# Mutational analysis of a nanobody designed against a molybdopterin synthase subunit

The target was the molybdopterin synthase sulfur carrier subunit from Acinetobacter: MLQSNSTIQIKIEAYGAVEKLLPANLVIYSPPNSDIGAVLSQVMSLYPEAKTLIERCACAIGEDIIPRHLVIEHAITLVLLSPVAGG

The starting binder was a nanobody (VHH) of 116 residues: QLQLVESGGGLVQAGGSLRLSCTASGSLYLMGWFRQGPGKEREFVATISWRSGEAYYVDSVKGRFTISRDNAKNTLYLQMNSLKSEDTAVYYCAAIKSGPGSEKYWGKGTRVTVSS

Structure prediction before any mutation:
């Protein structure tokens, strides 16, 4: 019961254009059973300038691309890979 | 530590094709291609999952570029078809190990020039 309601720590590492729009060492805390999409919605709420790029990023954990409906069960580092902003 | 060696760049006419390769010296990493055009920032191009082989591409190259990986050889490929002048760039292979003690490695790049 202790800590069962604890948030899950998610570190964000960004590469490409989105990197300039987010703080270095960004950490998000989410409730258990949130998915990647919910975490990214929190990031976009905090950093609205990044919304368009985050919507176009590939998402990865470890060496694999992951879908945004992936449910998060423990602390992770989420990698965002973005194209340039506008052409 | 990890070494990345790109090859396959060159001069090609618009509409032509090139195949880039990148050989890594070991270890499991998230691998992909970035590029940097003249006077532009380095941008992500494509990546591929190590385990599933699922690929992701930026919109500007979808349908024209194909990424693939030979895990036994630790080699990453980028097949570039229907090349356009805006694809002119130095193409970099990247390998990323995220999380605690994160590591990121870049190759020295291979130049692709697409002429009209």

The site centred on an acidic target loop bearing Glu63 and Asp64, beside a hydrophobic surface formed by Ala58, Ala60, Ile65 and Leu81. It extended to target Tyr15, Lys20, Thr77 and Val84. Both chains are numbered sequentially, without an antibody numbering scheme.

All structures and binding effects described here were computed, not measured. Each binder mutant was made from, and compared with, the best design up to that point, termed the template.

## 1. Leu30Tyr

Binder Leu30 rested against target Ala60 and Glu63. Its replacement with tyrosine was predicted to be severely damaging. No reliable complex was obtained, possibly because the larger, rigid ring did not fit beside the loop. The starting design remained the template.

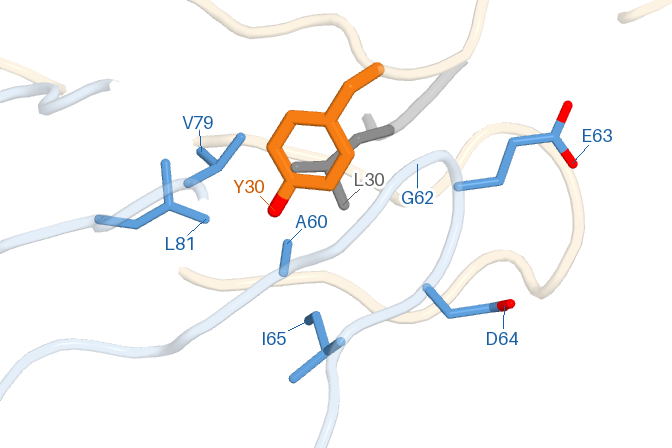
Leu30Tyr is shown with the old side chain in gray, the new one in orange and target residues, including Ala60, Glu63 and Ile65, in blue. The close-ups each come from a single predicted structure, whose polar contacts are dashed; the text goes by what most predictions agree on, which may be fewer bonds.

## 2. Leu28His and Ser102Lys

Binder Leu28 and Ser102 made only marginal contact with target Glu63 and Glu13, respectively. The pair of mutations was predicted to be tolerated, with no clear change, and was not kept. His28 remained peripheral, while Lys102 lay against target Glu13, a plausible charge pairing that brought no net benefit in this mutant.

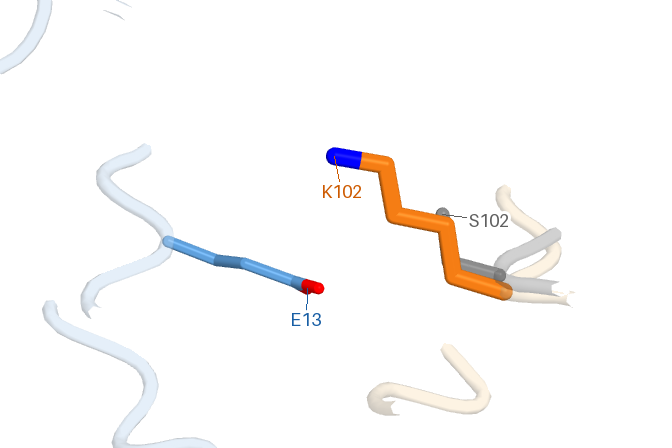
Ser102Lys is shown beside target Glu13.

## 3. Glu54Ala

Binder Glu54 grazed target Ile65. Truncation to alanine was predicted to be damaging, and the template was retained. The mutant could not be placed with confidence. So slight a contact does not explain the result, although a polar side chain may have helped the binder loop keep its shape.

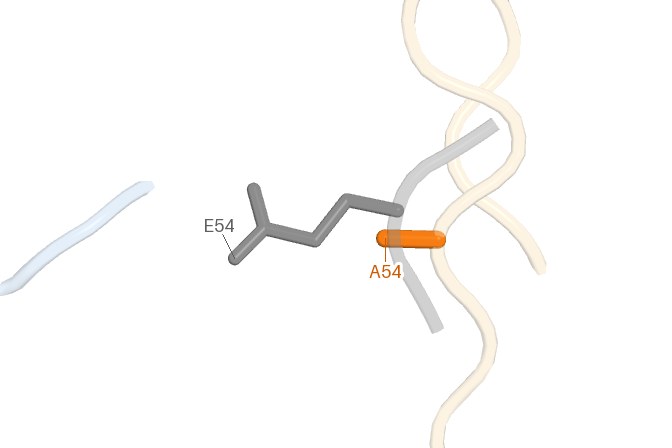
Glu54Ala is shown with no target residue close enough to be drawn.

## 4. Leu28Ala and Lys97Arg

Binder Leu28 lay at the fringe of target Glu63, and binder Lys97 had no consistent target contact. Together the mutations were predicted to be advantageous, and the double mutant became the template.

Ala28 stayed marginal, and Arg97 just reached target Gly62 and Glu63. Binder Ser98 gained hydrogen bonds to the backbones of target Gly62 and Thr77, while binder Leu30 lost contact with target Ala60. The binder loops may have settled more favorably against the target backbone, but neither mutation could be credited alone.

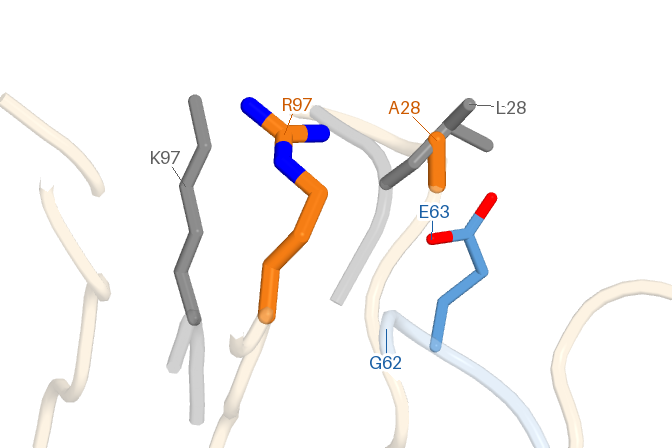
Lys97Arg and Leu28Ala are shown with target Gly62 and Glu63.

## 5. Arg97Ala

The newly introduced Arg97, in light contact with target Gly62 and Glu63, was shortened to alanine. The predicted effect was highly damaging, so arginine stayed. No dependable binding mode emerged. Since both lysine and arginine had supported a complex, a long cationic side chain may have complemented the acidic target loop or braced the binder's own loop.

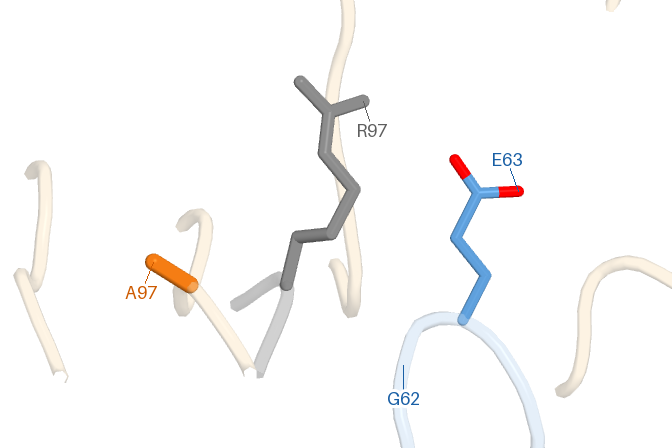
Arg97Ala is shown near target Gly62 and Glu63.

## 6. Ala55Thr

Binder Ala55 made glancing contact with target Ile65. Threonine was predicted to be advantageous here and was carried forward. Its contact was equally slight, so the interface offered no direct explanation. A β-branched residue may have steadied the local backbone.

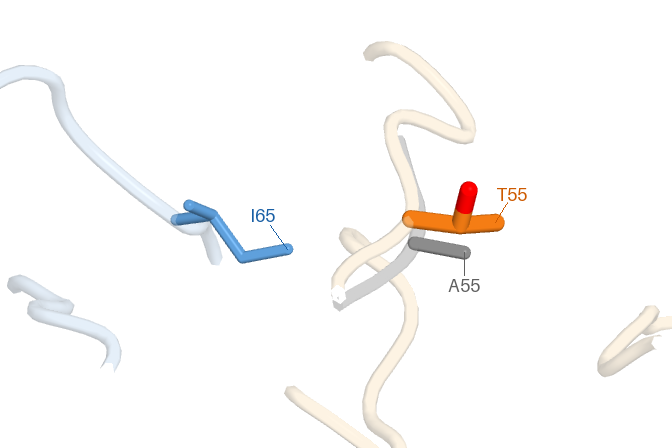
Ala55Thr is shown beside target Ile65.

## 7. Glu54Ser

In the updated template, binder Glu54 packed against target Ile65. Serine was predicted to be tolerated, leaving the design about level, and was not adopted. Ser54 scarcely reached that isoleucine, and binder Leu30 lost a backbone hydrogen bond to target Glu63. Set beside the alanine mutant, this suggested that polarity mattered more than charge at position 54, although the templates differed.

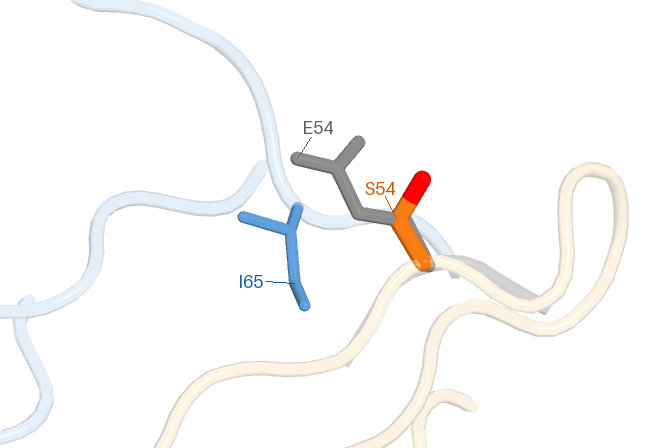
Glu54Ser is shown next to target Ile65.

## 8. Gly53Thr

Binder Gly53 had no persistent contact with the target. The threonine mutant, predicted to be advantageous, became the template. Thr53 likewise made no stable contact, and binder Phe44 lost its packing against target Ala58, so the contacts did not account for the gain. Replacing a flexible glycine may have helped to preorganize the loop.

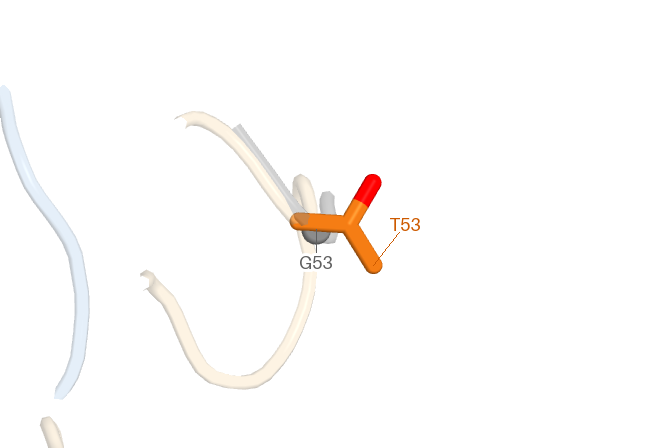
Gly53Thr is shown without target residues, none being near enough to draw.

## 9. Ser49Asn and Gly99His

Binder Ser49 lay against target Asp64 and hydrogen-bonded to the backbone of target Ile65, while binder Gly99 skimmed target Thr77. This combination was predicted to be severely damaging and was discarded. It gave no trustworthy model of the complex. Asparagine may have been too long to reproduce the serine's hydrogen bond, but the loss of glycine could also have contributed.

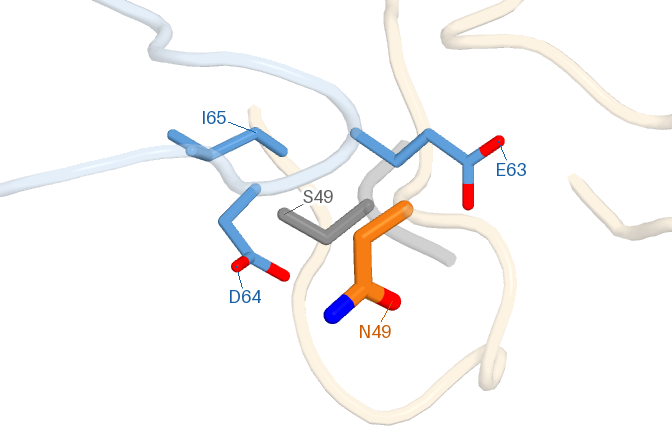
Ser49Asn is shown with target Glu63, Asp64 and Ile65.

## 10. Thr47Val and Glu54Thr

Binder Thr47 contacted target Ile65 and Leu81, and binder Glu54 leaned on the same isoleucine. Changing both was predicted to be damaging, and neither mutation was kept. Val47 and Thr54 preserved those contacts, leaving the decline unexplained. Loss of the hydroxyl at position 47 or added branching at position 54 may have been responsible.

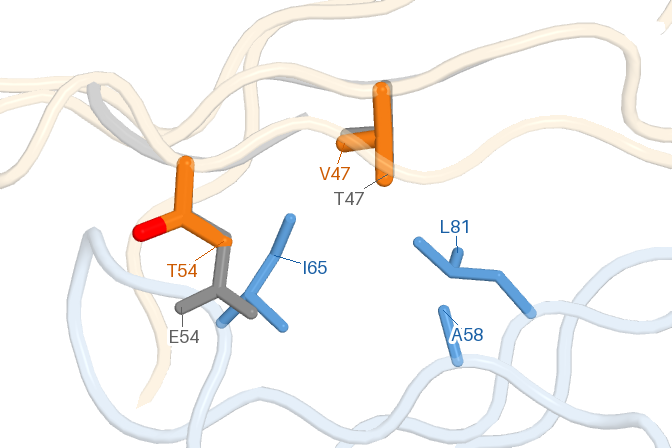
Thr47Val and Glu54Thr are shown with target Ala58, Ile65 and Leu81.

## 11. Leu30Val

Binder Leu30 now packed against target Glu63 and Asp64 and shared a backbone hydrogen bond with the former. Valine was predicted to be strongly damaging, and leucine was retained. Val30 kept both packing partners but lacked the hydrogen bond. Because Glu54Ser had lost that bond at no evident cost, the shorter, β-branched side chain probably also fitted less well.

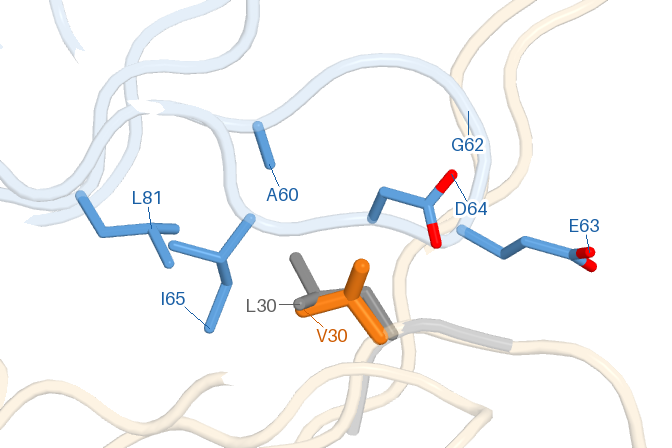
Leu30Val is shown among target residues including Glu63, Asp64 and Ile65.

## 12. Ser52Gly and Tyr56Lys

Binder Ser52 brushed target Asp64. Binder Tyr56 lay across target Cys57 and Ala58 and hydrogen-bonded to the backbone of target Arg56. The two mutations were predicted to be highly damaging and were dropped. No convincing bound arrangement was found. Lysine would have removed aromatic packing and put a positive charge near a target arginine, though added flexibility from Gly52 could not be excluded as a cause.

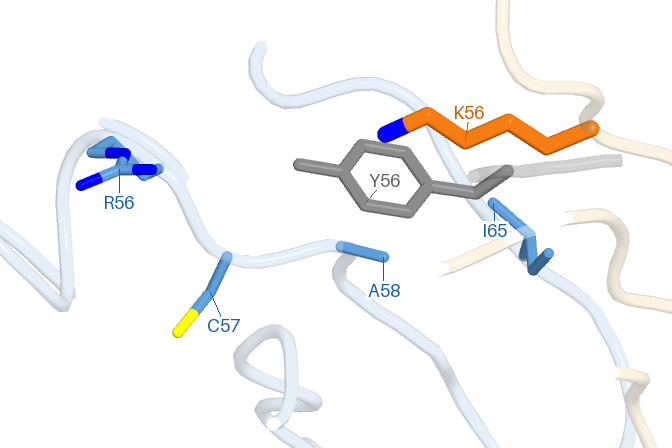
Tyr56Lys is shown with target Arg56, Cys57, Ala58 and Ile65.

## 13. Ser49Ile

Binder Ser49, which contacted target Asp64 and bonded to the backbone of target Ile65, was next mutated alone. Isoleucine was predicted to be severely damaging, and the template stood. The binder's position became uncertain. As with asparagine, the result was consistent with a tight space suited to a small hydroxyl-bearing side chain.

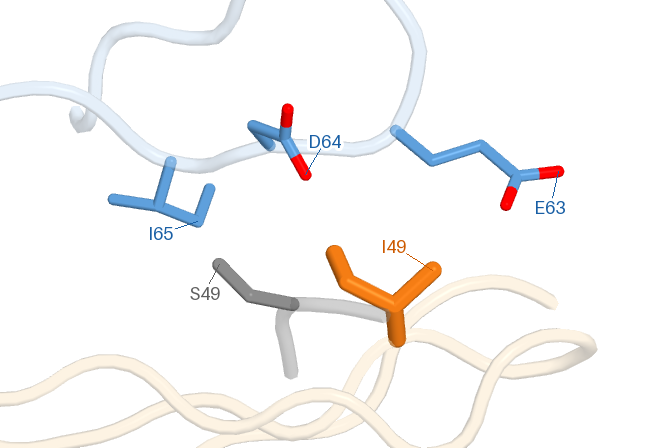
Ser49Ile is shown beside target Glu63, Asp64 and Ile65.

## 14. Leu30Asp

Aspartate replaced binder Leu30 where it met target Glu63 and Asp64. This mutation was predicted to be very damaging and was not carried forward. The complex could not be modelled reliably. A carboxylate would probably have been repelled by the two acidic neighbours while also giving up leucine's nonpolar packing.

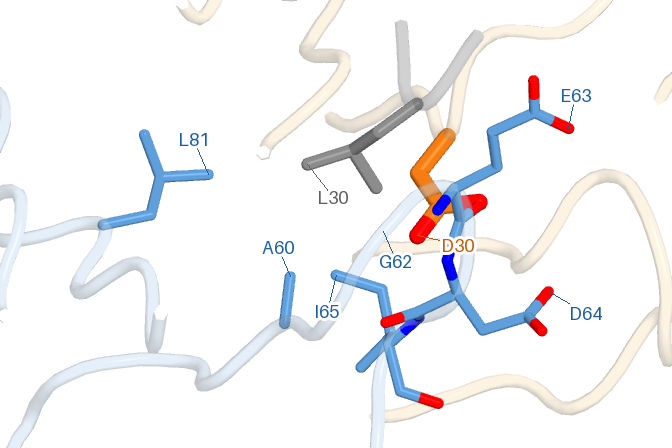
Leu30Asp is shown with target residues including Ala60, Glu63 and Asp64.

## 15. Tyr29Lys

Binder Tyr29 touched target Glu63 only lightly. A lysine here was predicted to be strongly damaging, so tyrosine remained. Despite the potentially complementary charge, no well-defined complex resulted. The faint original contact did not explain this, and the aromatic ring may instead have supported the binder loop carrying Leu30.

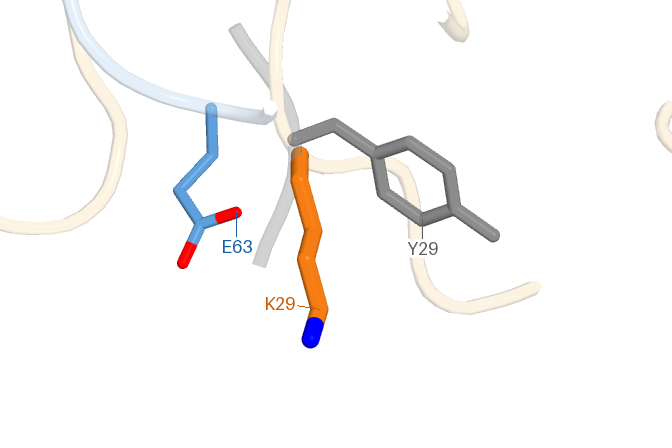
Tyr29Lys is shown near target Glu63.

## 16. Ala28Ile

Binder Ala28 was barely within reach of target Glu63. Enlarging it to isoleucine was predicted to be severely damaging, and alanine was kept. Ile28 packed against that glutamate, and binder Phe44 regained target Ala58, but binder Glu54 and Tyr56 lost their packing against target Ile65 and Cys57, respectively. Leucine and histidine had been accommodated in an earlier background, so β-branching, more than size alone, may have shifted the binder.

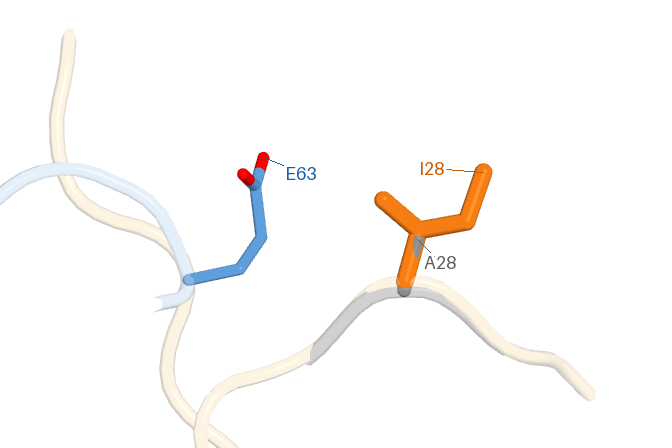
Ala28Ile is shown beside target Glu63.

## 17. Thr47Phe

Binder Thr47 sat against target Ile65 and Leu81. Phenylalanine, predicted to be highly damaging, was not adopted. Phe47 retained only the leucine contact, and binder Leu30 exchanged target Asp64 for target Ile65. The ring probably crowded this hydrophobic patch and displaced the neighbouring packing.

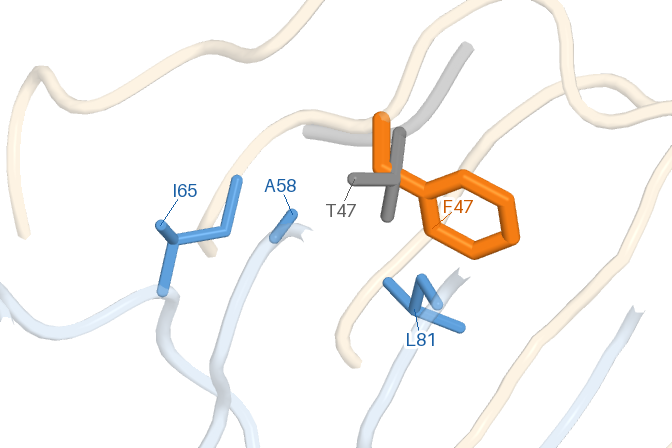
Thr47Phe is shown with target Ala58, Ile65 and Leu81.

## 18. Ser102Arg

In this template, binder Ser102 hydrogen-bonded to target Glu13. Arginine was predicted to be severely damaging, and serine was retained. The mutant had no reliable placement on the target. Lysine had been tolerated alongside Leu28His when this position was only marginally engaged, so a closer approach in the later template may have left too little room for a long side chain.

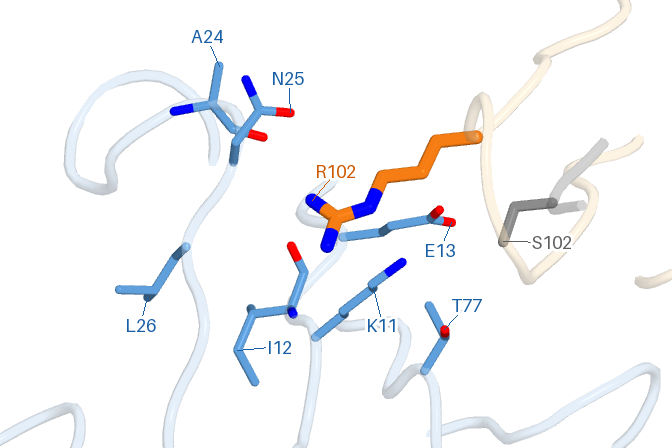
Ser102Arg is shown laid onto the template's pose, with target residues including Lys11, Glu13 and Thr77.

## Final design and preferences of the target

The best design overall was mutant 8, which carried Leu28Ala, Gly53Thr, Ala55Thr and Lys97Arg: QLQLVESGGGLVQAGGSLRLSCTASGSAYLMGWFRQGPGKEREFVATISWRSTETYYVDSVKGRFTISRDNAKNTLYLQMNSLKSEDTAVYYCAAIRSGPGSEKYWGKGTRVTVSS

Its interface was modelled with confidence, and the four mutations together were predicted to be highly advantageous relative to the start.

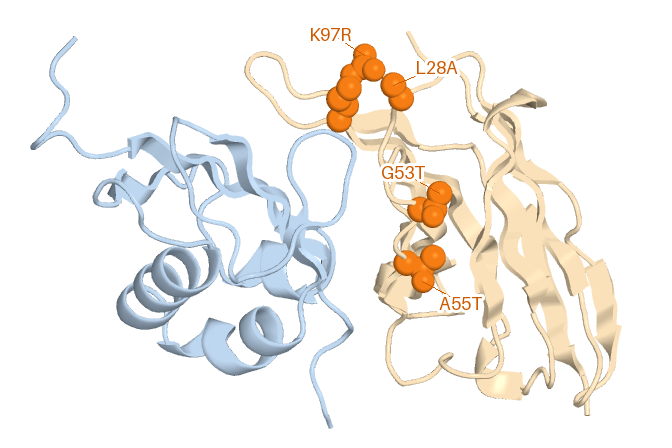
The whole final complex is shown with the target in pale blue, the binder in pale orange and side chains that differ from the start as orange spheres.

The predictions favored a binder that gripped the acidic target loop through close packing and backbone hydrogen bonds. Leucine was preferred at binder position 30 and a small serine at 49. Binder Trp50 and Ser98 bonded to the loop's backbone, and binder Arg51 formed salt bridges with target Glu63 and Asp64, although these three were never varied.

Beside the loop, the models favored a compact Thr47 against target Ile65 and Leu81, and probably an aromatic Tyr56 over target Cys57 and Ala58. Binder Ser102 supplied a hydrogen bond to target Glu13. Untested contacts completed the interface, notably binder Phe34, Ile96 and Lys104 around target Tyr15, binder Phe44 on target Leu81, and binder Glu41 paired with target Lys20.

The predicted gains came from the binder's periphery, with threonines at 53 and 55 and alanine at 28 combined with arginine at 97. The predictions also favored keeping binder Tyr29 and a polar residue such as glutamate or serine at 54. They disfavored extra bulk at binder positions 47 and 49, aromatic, β-branched or acidic residues at 30, isoleucine at 28, truncation at 97 and arginine at 102. A nearby acidic target residue was not in itself enough to make an added positive charge favorable.